# Recognition of an N-acetyltransferase by a nanobody

An exposed β-strand beside a helix poses a double problem for a binder. The strand offers backbone hydrogen bonds that demand precise alignment, while the helix mixes leucines, which favor burial, with charged groups, which need water or a polar partner. Such a site occurs on [ribosomal protein bS18]-alanine N-acetyltransferase from Betaproteobacteria. All structures and binding outcomes described here are computed, and none has been measured.

The target sequence, which may represent one domain: MSSVPSPIPQFEAAPPPVQKLYFYRMQATDISDVLAIENDVYPFPWTRGNFLDSINSGYETWILRDGSGALNGYFLLMPSVDDAHLLNITVHRDLQGQGIGLLLLDKAKAIAQERKLEAILLEVRPSNTRAEKIYRRYGFSRIGVRKGYYPAPNNQREDALVMKLAL

The starting nanobody: EVQLVESGGGLVQAGGSLRLSCAASGFTSSIDNAYWYRQAPGKEREWVAAIDKDGKIRYADSVKGRFTISRDNSKNTVYLQMNSLKPEDTAVYYCNVRNYESGDVVYNYWGQGTQVTVSS

Backbone model:
Amino acid sequence: MSSVPSPIPQFEAAPPPVQKLYFYRMQATDISDVLAIENDVYPFPWTRGNFLDSINSGYETWILRDGSGALNGYFLLMPSVDDAHLLNITVHRDLQGQGIGLLLLDKAKAIAQERKLEAILLEVRPSNTRAEKIYRRYGFSRIGVRKGYYPAPNNQREDALVMKLAL
Amino acid sequence: EVQLVESGGGLVQAGGSLRLSCAASGFTSSIDNAYWYRQAPGKEREWVAAIDKDGKIRYADSVKGRFTISRDNSKNTVYLQMNSLKPEDTAVYYCNVRNYESGDVVYNYWGQGTQVTVSS
């Protein structure tokens, strides 16, 4: 019996040495690009109306594009009296694992600090262990649970972990 | 132009120490946010440590108490002191810098990596 040794798996090439990226305020004209990512990434995506309502309510709604104009990610931050709520933060599927989410968090944090807010709050699905780990490593800590907050398959509900970043 | 060059990797026995350096050249200002990542064979790249522009330091749970991130802004250099090394620390280590410029422009810089191999 002869066998040929399997080739050693090749690692993916290192990311490009530099990426130049641009933050913009989200406008209604960006929503089609945003929805393309939103619908690809989430089983229960936000609707066009949800994004429009956020813009029209005056929330901090931001997008991140590269030099070609391609949308890399976005977030929506709702400021209130003492804190801000990070309502949605999303990175293009093909760009996950490259630190783009941390760029979005850095911008959200800077906005909240400029507004002299005390904290950023968010909800995350317990099943989204990758996102929870990223938030914990960024400095968020768990402060509570909202029972049945999220929709889940088969008309079920999933709890939300509530996390807080002190500023 | 801006470059990040990692150095200080090598072969070391378990329990040993290495100090990684990430030299940044071509920056017109100091480093804002600096990170170390690593990628072991056949695995996704994972975050190891961070030092942000406010001076806040974070570590992955797997390296807490063993690794120390620091920086010297006069040299535009970021360091990772790695103590009590284990075979599972074997990986290519990458420096990552995220600098913000006026007009909401951000640069996300990556080095080419330095190999760390920890033998049992």

Numbering runs sequentially along each chain and follows no antibody scheme. Initially, the nanobody's CDR3 residues D104, V106 and N108 pair backbone to backbone with target F23, L21 and Q19, while its N33 and Y100 hydrogen-bond to D106 on the target helix. Each mutant is made from the incumbent, the best nanobody so far, and compared with it. Substitutions carry forward only when the mutant becomes the incumbent.

1. D104G with V106D reduces predicted binding. In the incumbent, D104 forms a salt bridge with target K107, and V106 rests against target L21 and L103. The mutant cannot be placed reliably. Losing the ion pair and bringing a carboxylate among leucines are both plausible costs.

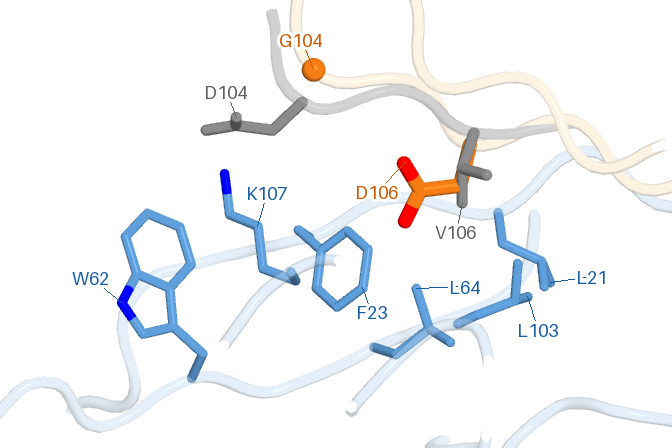
D104G and V106D, laid onto the earlier pose near target L21, F23, L103 and K107, with old side chains gray, new ones orange and target residues blue. Only one of the repeated predictions is pictured each time, with dashes for its possible hydrogen bonds; the discussion ignores those that don't recur across predictions.

2. With R58H and N108T, predicted binding is greatly improved, and this mutant becomes the incumbent. Position 58 still only grazes target R137 and Y138. T108 keeps the backbone pairing with target Q19 but gives up asparagine's other hydrogen bonds, to target Q19 and Q98. Elsewhere, binder E101 gains a salt bridge with target K20. Threonine's preference for extended strands may help, although neither substitution is tested alone.

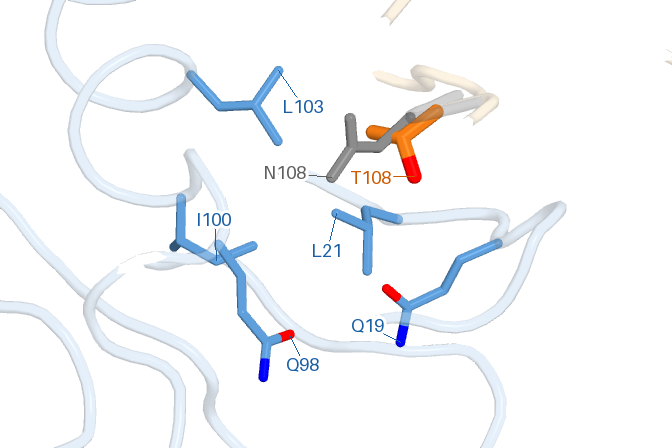
N108T beside target Q19, L21 and Q98.

3. H58L and V105L sharply reduce predicted binding, leaving no dependable pose. The incumbent's H58 is peripheral, whereas V105 lies against target K20 and Y22. Leucine is longer and lacks valine's β-branch, so it may suit the paired strand less well.

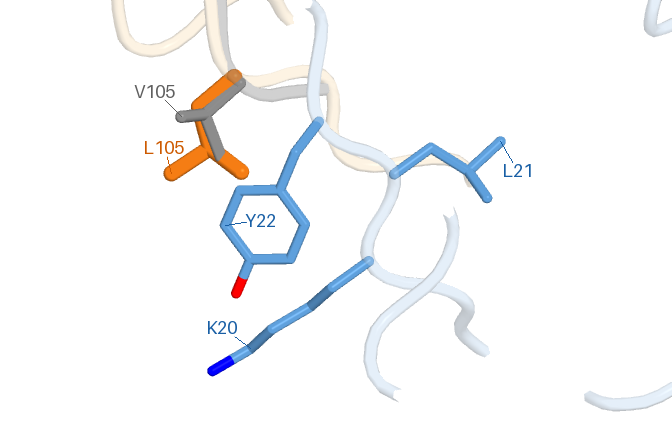
V105L beside target K20, L21 and Y22.

4. For I57T with T108S, predicted binding is greatly reduced. I57 has no persistent target contact, T108 pairs with target Q19, and the mutant's placement is uncertain. Serine may support the strand less well than threonine, or the loss of isoleucine may unsettle CDR2.

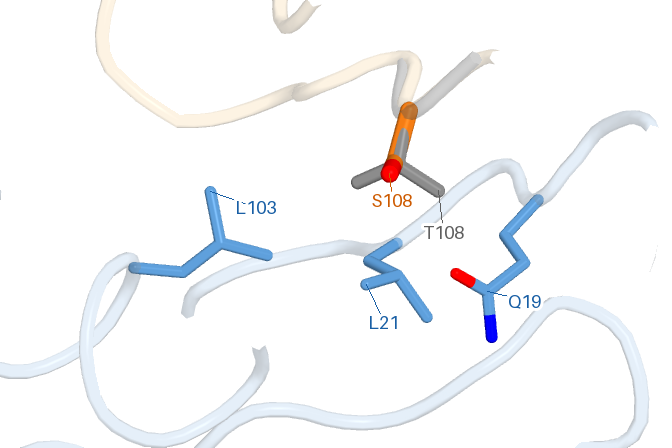
T108S near target Q19, L21 and L103.

5. H58A together with R98L improves predicted binding, and both enter the incumbent. A58 merely brushes target R137. R98 contacts target G99, L102 and L103, hydrogen-bonding to the G99 backbone, whereas L98 retains only the L103 contact. Removing a charge from this nonpolar patch may outweigh the lost interactions.

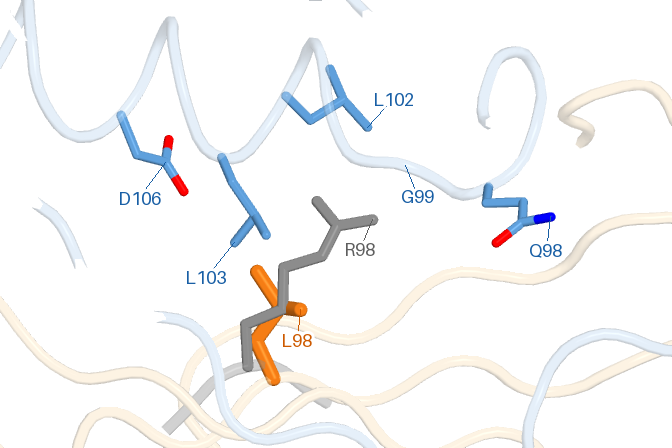
R98L near target G99, L102 and L103.

6. The G103Q, V106W mutant shows greatly reduced predicted binding. Both positions keep their backbone hydrogen bonds, to target K107 and L21 respectively. Tryptophan, however, trades valine's packing against target L21 for contacts with target F23, D106 and K107, and binder W110 loses contact with target Q98. The indole may be too bulky for the space between strand and helix.

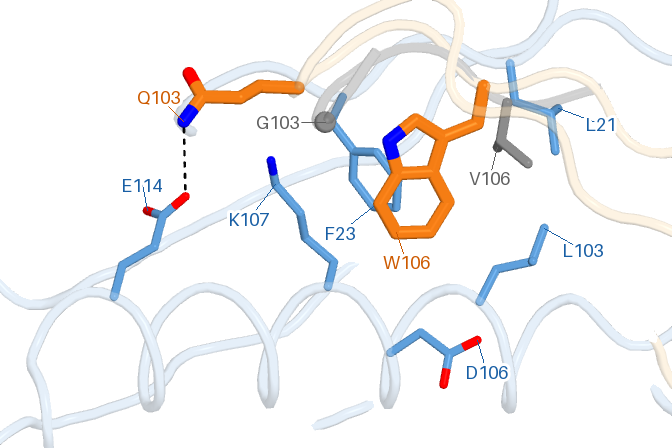
G103Q and V106W with target L21, F23, L103, D106 and K107.

7. Y107R and Y109F leave predicted binding essentially unchanged, and the incumbent stays. R107 still lies against target K20, though without tyrosine's hydrogen bond, and F109 preserves the contact with target V18. Packing seems to matter more here than either hydroxyl.

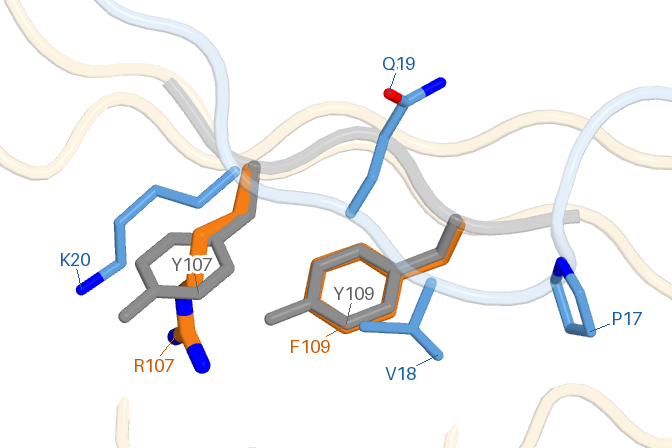
Y107R and Y109F beside target V18 and K20.

8. Combining Y100N with G103D reduces predicted binding. The shorter N100 loses tyrosine's hydrogen bond to target D106 and finds no lasting replacement. D103 keeps the backbone bond to target K107 but gains no salt bridge. The vacated tyrosine site is one possible cause.

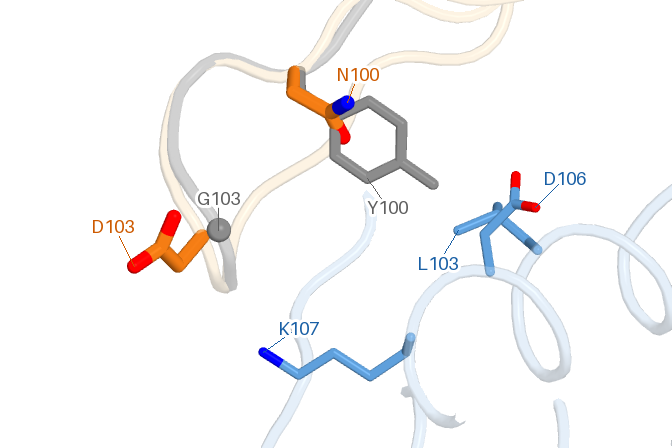
Y100N and G103D near target L103, D106 and K107.

9. With Y100I and Y107F, predicted binding is strongly reduced. I100 no longer engages target D106, binder L98 loses target L103, and F107 touches target K20 without a hydrogen bond. Since mutant 7 tolerates losing that bond, disruption along the helix is the likelier explanation.

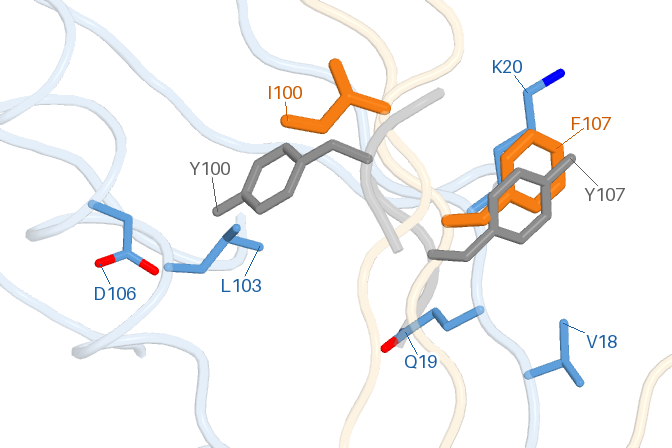
Y100I and Y107F with target K20, L103 and D106.

10. Y100F plus Y109G greatly reduces predicted binding, and no trustworthy pose emerges. Phenylalanine lacks the hydroxyl that bonds to target D106. Glycine removes the ring covering target V18 and may also loosen the end of CDR3.

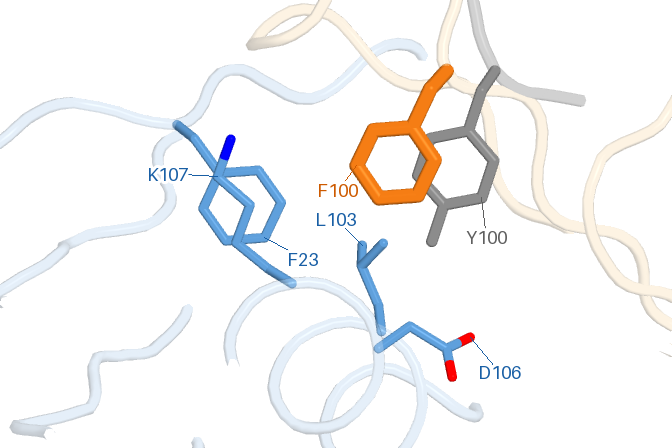
Y100F near target F23, L103, D106 and K107.

11. N33I and Y35L bring a large reduction in predicted binding. I33 exchanges a hydrogen bond to target D106 for packing against target L103, while L35 leaves target L102 and scarcely reaches target G99. The pose shifts, suggesting that one or both original CDR1 residues help position the nanobody on the helix.

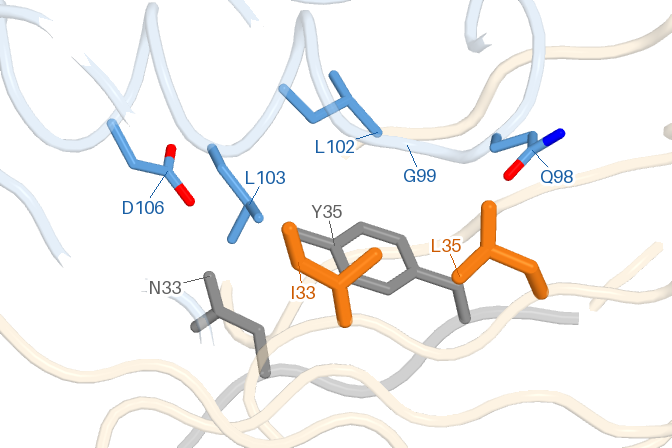
N33I and Y35L near target G99, L102, L103 and D106.

12. When Y35F accompanies A58G, predicted binding is greatly reduced. F35 still meets target L102, and G58 loses only a marginal contact with target R137. These small contact changes do not explain so large an effect.

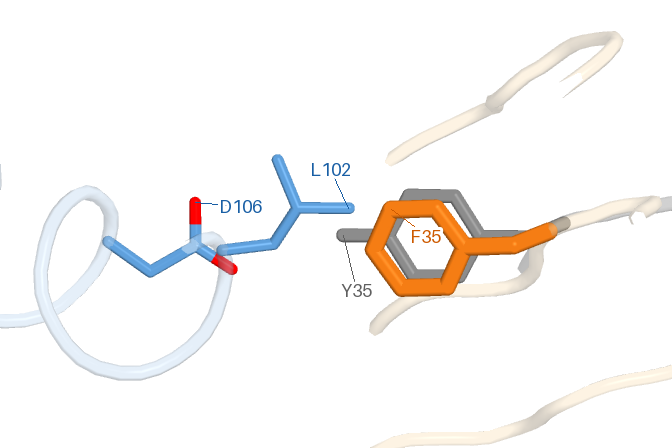
Y35F beside target L102 and D106.

13. L98T with Y100F reduces predicted binding. T98 remains against target L103, F100 touches target D106 without a hydrogen bond, and binder E101 loses its salt bridge with target K20. A hydroxyl beside leucine and a bare ring beside a carboxylate may each be a poorer match.

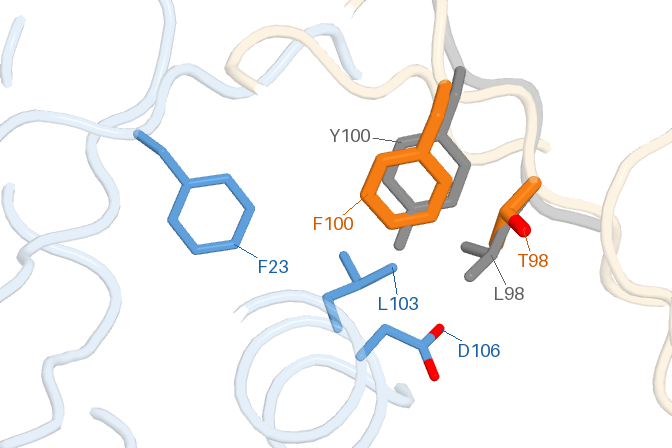
L98T and Y100F with target F23, L103 and D106.

14. In the D104E, Y109K mutant, predicted binding is sharply reduced, and the binding geometry is unresolved. Glutamate keeps the charge that pairs with target K107, but its extra length may misplace it. Lysine, meanwhile, replaces the ring on target V18 with a flexible, charged chain.

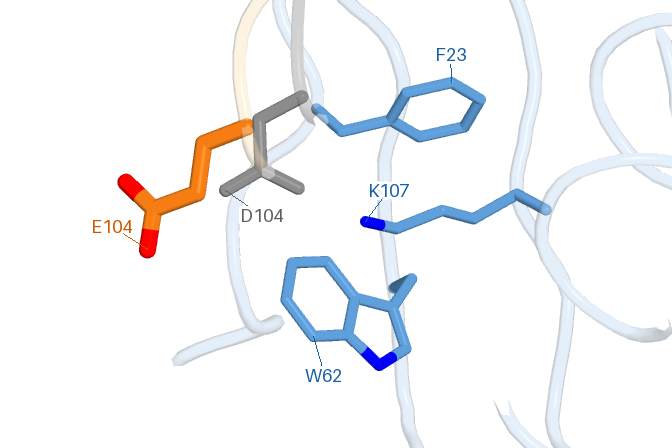
D104E near target F23, W62 and K107.

15. Y107D and T108N greatly reduce predicted binding. D107 replaces tyrosine's packing and hydrogen bond with a salt bridge to target K20, and N108 maintains the backbone pairing with target Q19. An exposed ion pair may not repay the lost packing. The return to asparagine also reverses part of mutant 2, consistent with a preference for threonine.

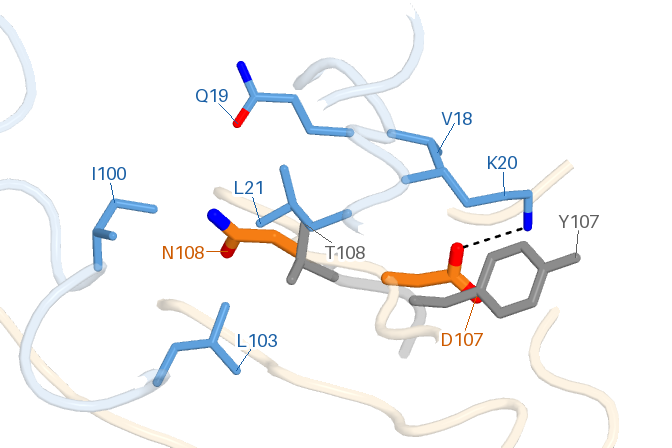
Y107D and T108N along target Q19, K20 and L21.

16. With Y100D and Y109K, predicted binding is heavily reduced, and the mutant has no well-defined pose. In the incumbent's arrangement, D100 would face the like charge of target D106, and K109 would bring a charge toward nonpolar target V18. Either could be responsible.

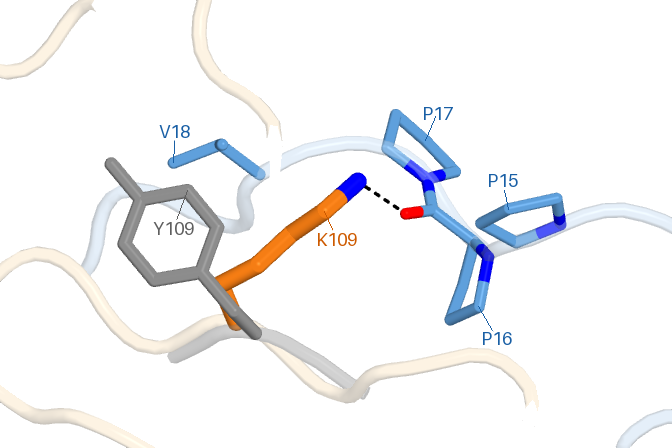
Y109K beside target P15, P16, P17 and V18.

17. S29T and G103P improve predicted binding, and both are kept. Position 29 makes no steady contact before or after, and P103 retains the backbone bond to target K107. Binder E44 and A60 gain contacts with target Q10 and R137 respectively, while binder Y100 loses its hydrogen bond to target D106. Proline may hold CDR3 nearer its bound shape, though its effect is not isolated.

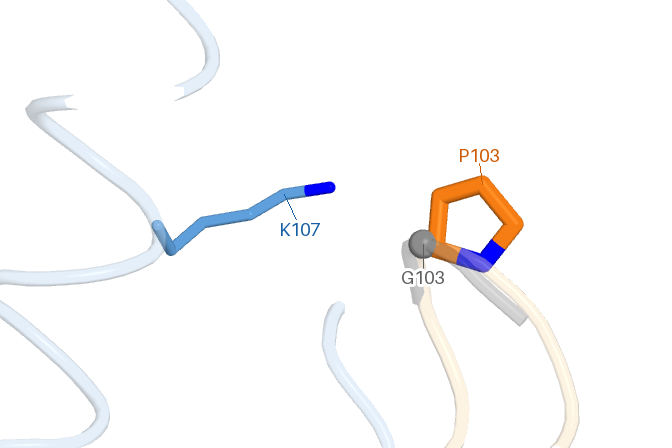
G103P beside target K107.

This last mutant is the best design overall. It carries S29T, R58A, R98L, G103P and N108T, its interface is modelled with confidence, and its predicted binding is greatly improved over the start.

Its sequence: EVQLVESGGGLVQAGGSLRLSCAASGFTTSIDNAYWYRQAPGKEREWVAAIDKDGKIAYADSVKGRFTISRDNSKNTVYLQMNSLKPEDTAVYYCNVLNYESPDVVYTYWGQGTQVTVSS

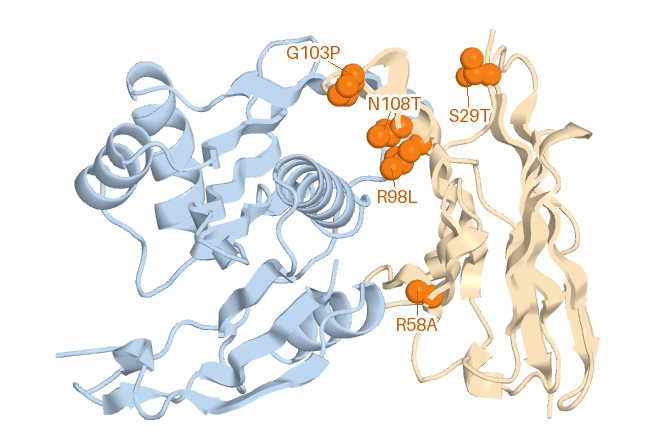
The final complex, with the target pale blue, the nanobody pale orange and side chains that differ from the start as orange spheres.

The predictions favor a CDR3 that extends the target's sheet, with binder D104, V106, T108 and W110 bonded to the backbone of target F23, L21, Q19 and P17. Because substitutions come in pairs, preferences at single positions remain inferences. Compact β-branched residues appear to suit binder positions 105, 106 and 108, preceded by proline at 103 and by aspartate at 104, opposite target K107. Position 107 seems to need enough length to lie along target K20, and position 109 a ring to cover target V18.

Against the helix, the predictions favor binder L98 on target L103, binder Y35 on target L102 and binder N33 as a polar partner for target D106. Tyrosine is also favored at binder position 100, although its hydrogen bond appears dispensable. They argue against great bulk at binder position 106, charges beside the nonpolar patches, and trading close packing for a salt bridge.